# Fitting a nanobody to a ChrR cupin-like domain

This site on the ChrR Cupin-like domain protein posed a problem of mixed chemistry. Aromatic and aliphatic side chains lay close to charged and polar ones, so a binder had to cover greasy surface without burying charges that lacked a partner.

Target sequence: MIIPFMKENIKWSKTPFSGVEFCWLSEKTENGRTAILKFDDHAELPLHNHPGWEQIYVLEGRLQINSEIYKTNDFALIEGKTDHSILALEPSKYITISQIEGVNIIE

Starting nanobody: QVQLVESGGGLVQAGDSLRLSCAASGRTLGKYATAWFRQAPGKEREFVAAINWSGETTYYADSVRGRFTISKDNAKNTVNLRMNSLKSEDTAIYYCAAYVAYLDDEYRDEDDYQYWGQGTQVTVSS

This is the structural model for those sequences.
Amino acid sequence: MIIPFMKENIKWSKTPFSGVEFCWLSEKTENGRTAILKFDDHAELPLHNHPGWEQIYVLEGRLQINSEIYKTNDFALIEGKTDHSILALEPSKYITISQIEGVNIIE
Amino acid sequence: QVQLVESGGGLVQAGDSLRLSCAASGRTLGKYATAWFRQAPGKEREFVAAINWSGETTYYADSVRGRFTISKDNAKNTVNLRMNSLKSEDTAIYYCAAYVAYLDDEYRDEDDYQYWGQGTQVTVSS
Repeated sequence: MIIPFMKENIKWSKTPFSGVEFCWLSEKTENGRTAILKFDDHAELPLHNHPGWEQIYVLEGRLQINSEIYKTNDFALIEGKTDHSILALEPSKYITISQIEGVNIIE
Repeated sequence: QVQLVESGGGLVQAGDSLRLSCAASGRTLGKYATAWFRQAPGKEREFVAAINWSGETTYYADSVRGRFTISKDNAKNTVNLRMNSLKSEDTAIYYCAAYVAYLDDEYRDEDDYQYWGQGTQVTVSS
């Protein structure tokens, strides 16, 4: 069975982090769940980790993930329980696939 | 770190109302989805109700929809569950749970929750 999601159906929802919005592209499955995220210029997710892995594919813009800068078509696999932060160096979008949706904020 | 403490449990009769409170300390709940789960003796823990980080959106298990109301009080840093029209099948230990839900969903998966209270017993006698 193919479950489509067409770009015209993207509706941006707010997150608790200013300048960061998202839309679910899929339902949760045994293979994770896919979202698209949109970051305003200099919007950020603070240092955090997830219990499971996360895969990030950058669609546009420039994102600093920890010490590395990711641009259009760059990819990161973030293994479970790996601390990371995300800062948009310009307006940016990426697709993420997350195995488990929970977040642990690091102080 | 978030520390969660439930209160308000007790023994009541069928048809009664009860209000559970979940007090958070360590951090404010402004970035957290918060939920109530319950576990009856000999059964798996099950989802009851959730409220998103902003307090604007609530979710309910079908078994409690229309009878239970979850709400968030940011000034007191609490999440409350008002339980009306209680039934014997509502007897359980009720747990408050929270996690940072930066992507909004229905909050039903207990595996997403990082912080858990110790639980409060609700007993509904007929």

All structures and effects were computed, not measured, with each effect drawn from a comparison of predicted interfaces. Numbering is sequential along each chain. Mutated positions belong to the nanobody, and the residues they touch belong to the target.

## CDR2 and the flanks of CDR3

Round 1 changed W to F at position 53 in CDR2, where tryptophan lay against target K14, T15 and P16. The mutation was predicted to be neutral and was not kept. Phenylalanine lost K14 but held T15 and P16, suggesting that a smaller ring sufficed.

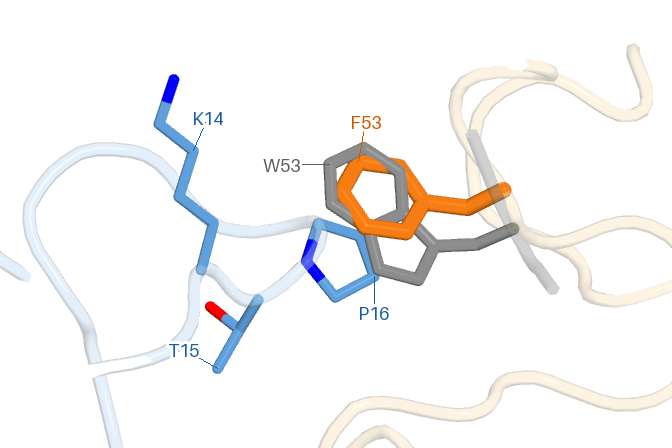
W to F at position 53, with the old side chain gray, the new one orange, and target K14, T15 and P16 blue. Dashes in these pictures mark polar contacts in a single prediction; a bond that most other predictions lack is treated as absent in the text.

Round 2 changed Q to N at position 114 in CDR3, where glutamine rested on target N104. It was predicted to be tolerated, leaving the running best unchanged. Asparagine only grazed target V103 and N104, so the original contact probably mattered little.

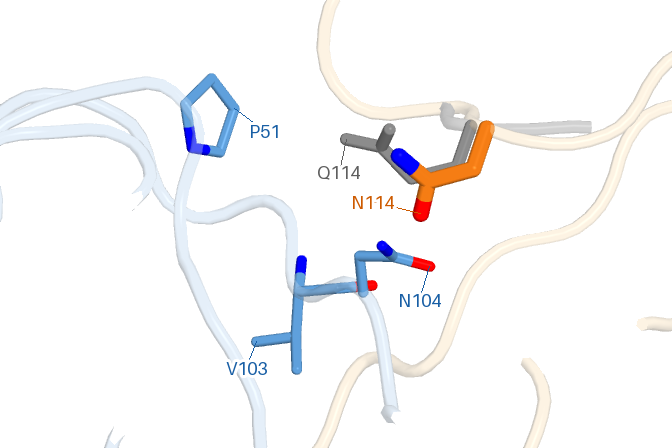
Q to N at position 114, with target P51, V103 and N104.

Round 3 changed Y to W at position 99, which touched target G102. The model found binding about equally likely, and tyrosine stayed. Tryptophan also reached target E101, but binder V100 lost target V103, perhaps an even trade.

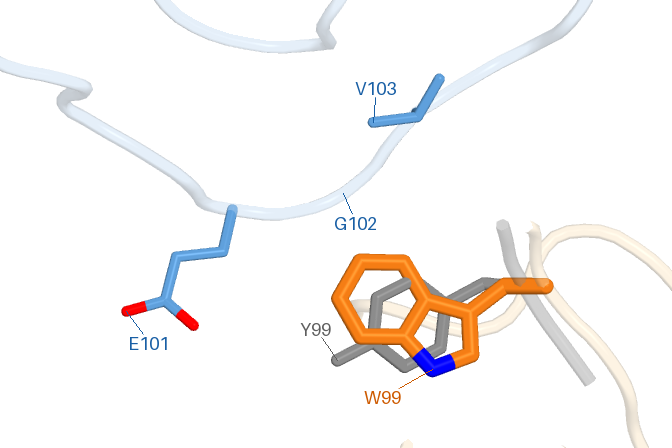
Y to W at position 99, with target E101, G102 and V103.

## The hydrophobic surface and the proline loop

Round 4 changed Y to I at position 102 in CDR3, where tyrosine met target F17, L45, H50 and V103. This was predicted to be beneficial and became the running best. Isoleucine sat against target L45, H48 and V103, where a compact, nonpolar side chain may have fitted better than a phenol.

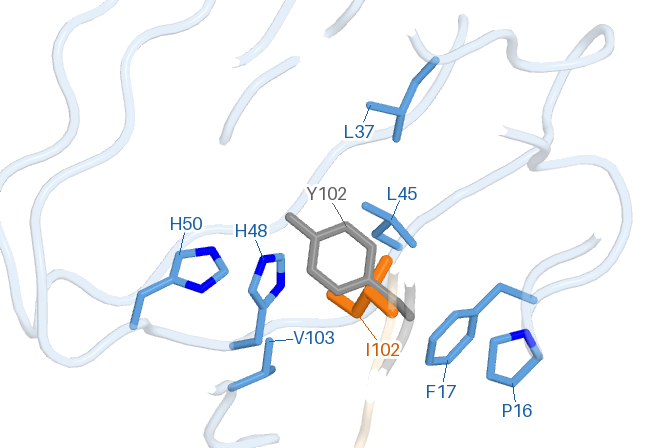
Y to I at position 102, with target F17, L45, H48, H50 and V103.

Round 5 changed W to L at position 53, replacing the ring on target K14, T15 and P16. It was predicted to be severely damaging and was dropped. The model could not place the nanobody reliably. Since phenylalanine had been tolerated, the target's proline may favor a flat aromatic face.

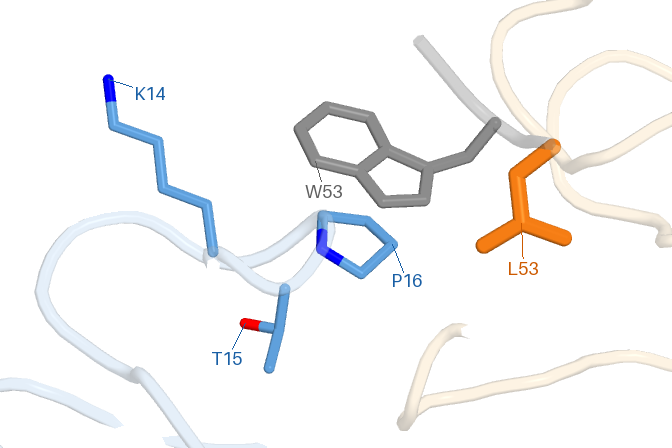
W to L at position 53, with target K14, T15 and P16.

Round 6 changed V to I at position 100, which contacted target F17 and I105. The predicted effect was neutral, and valine remained. Isoleucine had the same partners, its extra carbon apparently adding nothing.

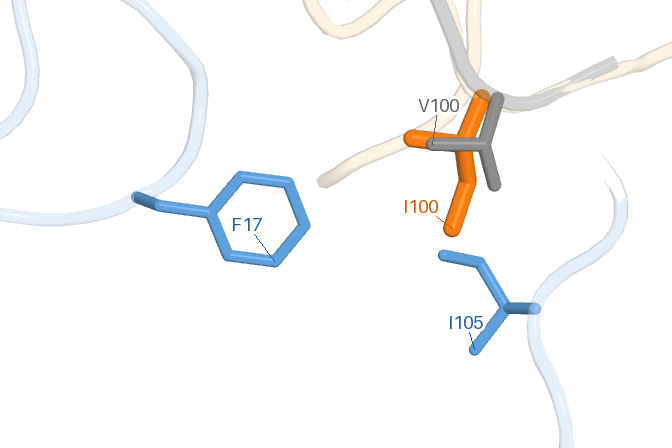
V to I at position 100, with target F17 and I105.

Round 7 changed L to K at position 103, where leucine lay on target F22, W24 and L37. The mutation was predicted to boost binding and was carried forward. Lysine ran along target F22, W24 and A35 and formed a salt bridge with E101, while binder D105 no longer sat close to that acid. Its hydrocarbon stem probably stood in for leucine while its amine offset the local negative charge.

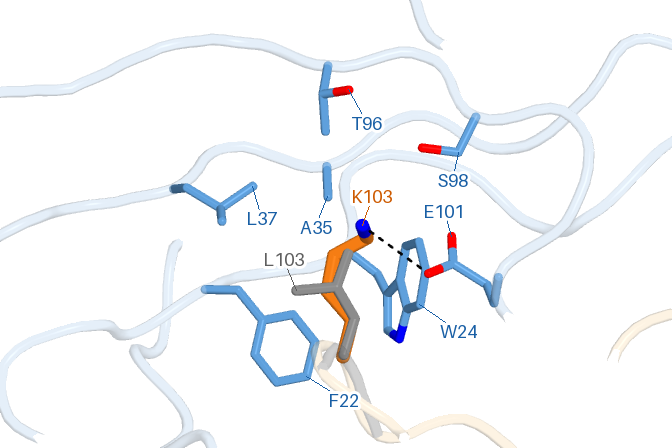
L to K at position 103, with target F22, W24, A35, L37 and E101.

## The polar rim

Round 8 combined W to Y at position 53, D to L at position 109 and Q to E at position 114. The tryptophan had covered target K14, T15 and P16, and the aspartate had paired with K28. The glutamine by now touched target P51, G102 and V103, hydrogen bonding to the G102 backbone. The set was predicted to be strongly deleterious and was discarded. No dependable binding arrangement emerged. Removing a salt bridge or adding an acid near target E101 could have hurt, but no mutation was isolated.

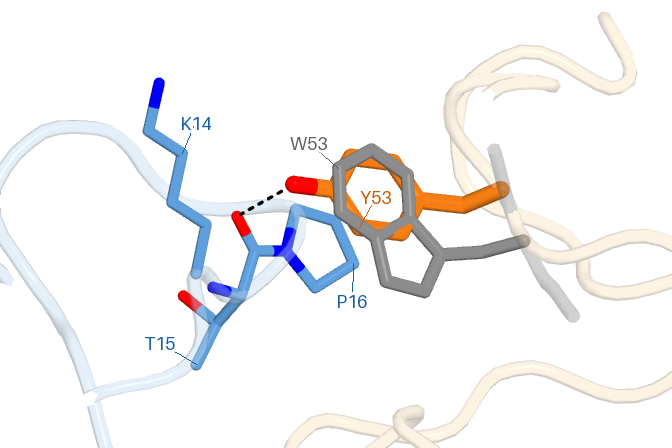
W to Y at position 53, with target K14, T15 and P16.

Round 9 combined G to S at position 30, D to T at position 105 and Q to K at position 114. The glycine had no consistent partner, the aspartate leaned on target W24, and the glutamine met P51, G102 and V103. The combination was predicted to be advantageous and became the running best. Serine found no lasting contact, threonine hydrogen bonded to target E101, and lysine only brushed N104. Trading an acid for a hydrogen bond donor near E101 plausibly helped, though the credit belongs to the whole set.

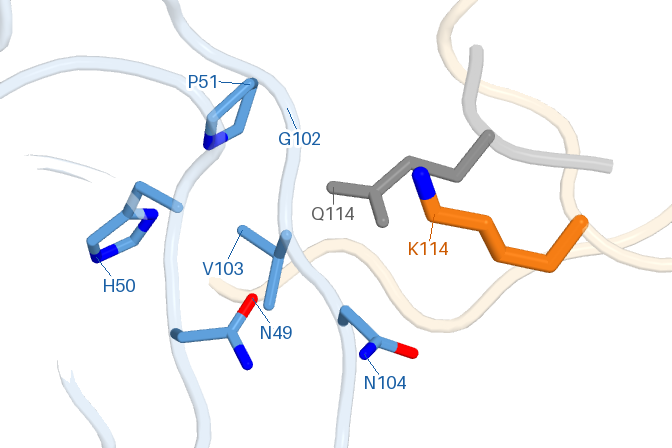
Q to K at position 114, with target P51, G102, V103 and N104.

## CDR1 and the neighboring stretch of CDR3

Round 10 changed V to E at position 100, against target F17 and I105. It was predicted to diminish binding and was not kept. Glutamate hydrogen bonded to the I105 backbone, which apparently did not repay the lost nonpolar contacts.

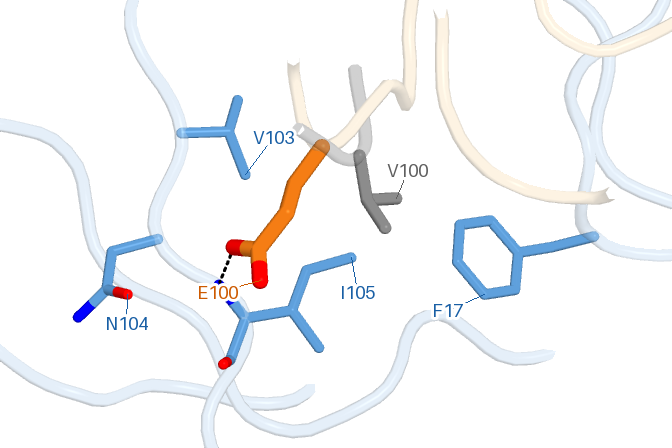
V to E at position 100, with target F17, V103, N104 and I105.

Round 11 combined K to T at position 31, A to V at position 101 and Y to F at position 113. The lysine rested on target P16, the alanine skimmed it, and the tyrosine had no regular partner. The variant was less likely to bind, by the model, and was set aside. Threonine and valine both touched P16, and phenylalanine found no stable contact. Binder V100 lost target F17, one possible cause.

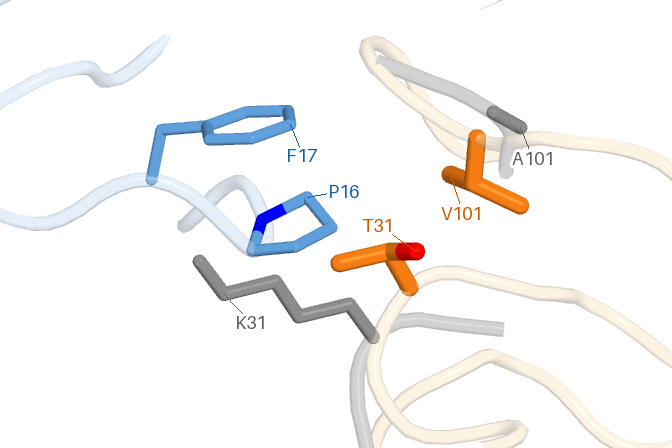
K to T at position 31 and A to V at position 101, with target P16 and F17.

Round 12 isolated A to V at position 101, at the fringe of target P16. This was predicted to be highly damaging, and alanine stayed. Valine scarcely reached P16, and target F17 touched binder K31 instead of V100. The branched side chain may have shifted CDR3.

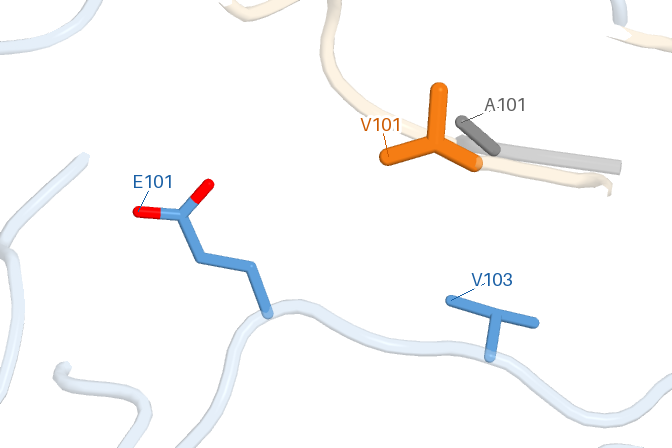
A to V at position 101, with target E101 and V103.

Round 13 isolated K to T at position 31, the CDR1 contact with target P16. It was predicted to diminish binding sharply and was rejected. Threonine still touched P16, so the contacts did not explain the loss, or why this and the previous mutation each fared worse alone than in round 11.

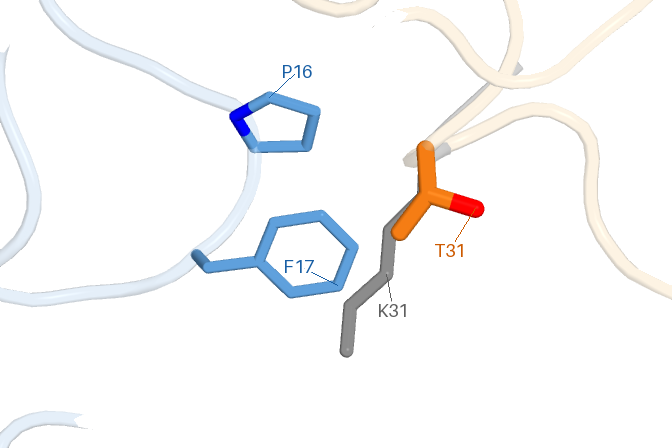
K to T at position 31, with target P16 and F17.

Round 14 changed Y to R at position 32, where tyrosine just reached target E107. The mutation was predicted to be deleterious and was dropped. Arginine formed a salt bridge with E107, but binder V100 again lost target F17. The ion pair may have been worth less than that hydrophobic contact.

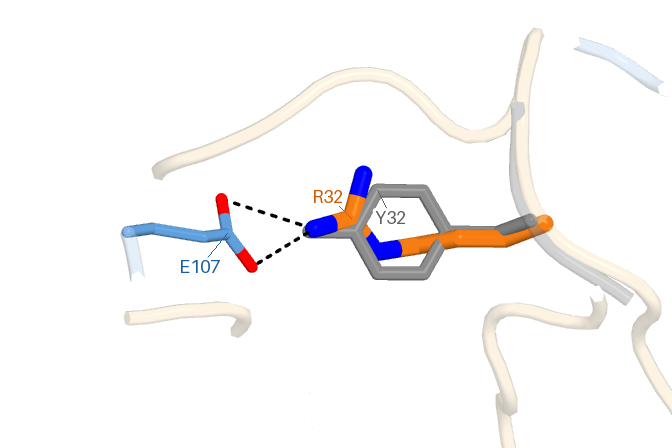
Y to R at position 32, with target E107.

## Around the target's aromatic residues

Round 15 changed K to R at position 103, where lysine lay along target F22, W24 and A35. By the model, the variant was far less likely to bind, and lysine was retained. Arginine kept F22 and W24 and lost A35, while forming a salt bridge with target E54 and a hydrogen bond with S98. Its broad guanidinium group may have been costly to accommodate despite those bonds.

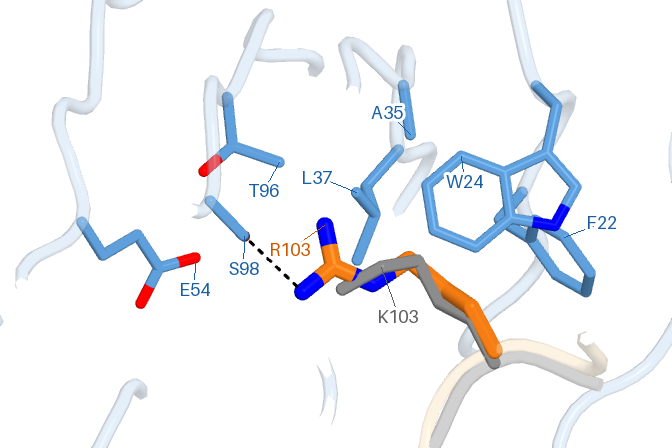
K to R at position 103, with target F22, W24, A35, E54 and S98.

Round 16 combined K to V at position 31, V to F at position 100 and K to S at position 114. The first had touched target P16, the second F17 and I105, and the third, faintly, N104. The set was predicted to be very damaging and was not adopted. Valine kept P16, phenylalanine added target V103, and serine hydrogen bonded to N104. These contacts did not account for the result, although round 13 makes the loss of binder K31 a suspect.

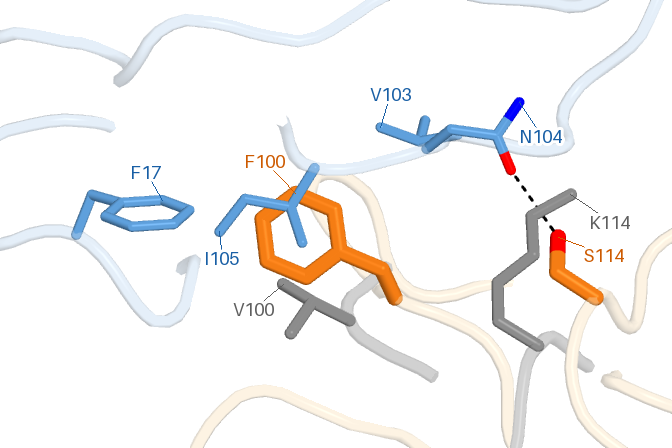
V to F at position 100 and K to S at position 114, with target F17, V103, N104 and I105.

Round 17 changed V to A at position 100, shortening the side chain that spanned target F17 and I105. It was predicted to be deleterious, and valine remained. Alanine touched only I105 and was probably too short to reach both.

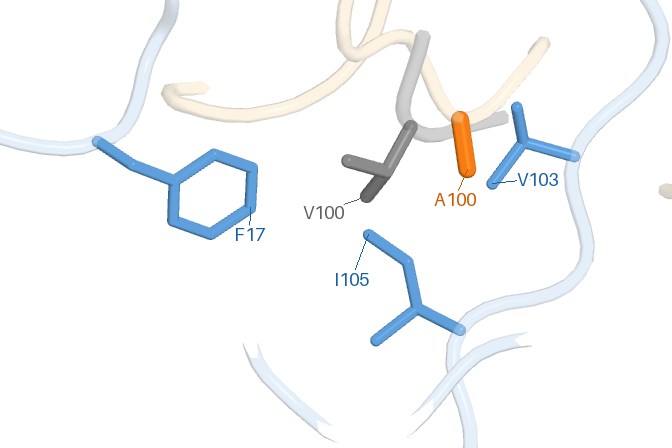
V to A at position 100, with target F17, V103 and I105.

## The whole interface

The best design came from round 9. It carried G to S at position 30, Y to I at position 102, L to K at position 103, D to T at position 105 and Q to K at position 114. By the model, it was far more likely to bind than the starting nanobody, although confidence in its interface was moderate.

Final nanobody: QVQLVESGGGLVQAGDSLRLSCAASGRTLSKYATAWFRQAPGKEREFVAAINWSGETTYYADSVRGRFTISKDNAKNTVNLRMNSLKSEDTAIYYCAAYVAIKDTEYRDEDDYKYWGQGTQVTVSS

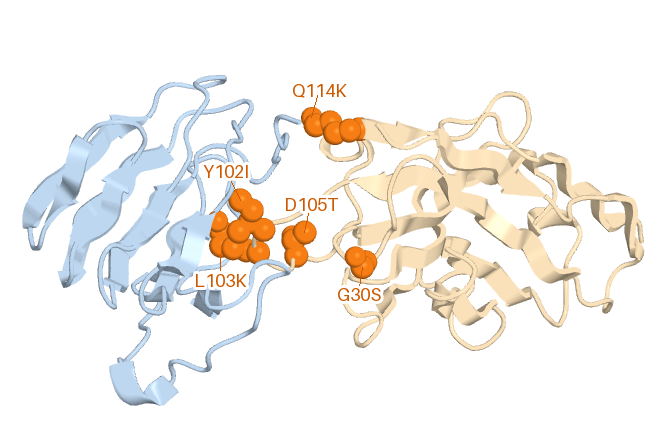
The final complex, with the target pale blue, the nanobody pale orange and the side chains that differ from the start as orange spheres.

The predictions favored an interface carried largely by CDR3. They preferred valine or isoleucine at position 100 for target F17 and I105, isoleucine at 102 for target L45, H48 and V103, and lysine at 103 along target F22, W24 and A35. Binder D104 added a backbone hydrogen bond to target W24, and binder T105, introduced only in combination, bonded to target E101. Outside CDR3, they favored tryptophan or phenylalanine at 53 and lysine at 31 against target P16, with binder R27 paired to target E107.

The predictions disfavored leucine at 53, threonine at 31, arginine at 32 or 103, glutamate or alanine at 100, and valine at 101. Extra polar bonds were no guarantee of better predicted binding, especially when they came at the cost of a nonpolar contact.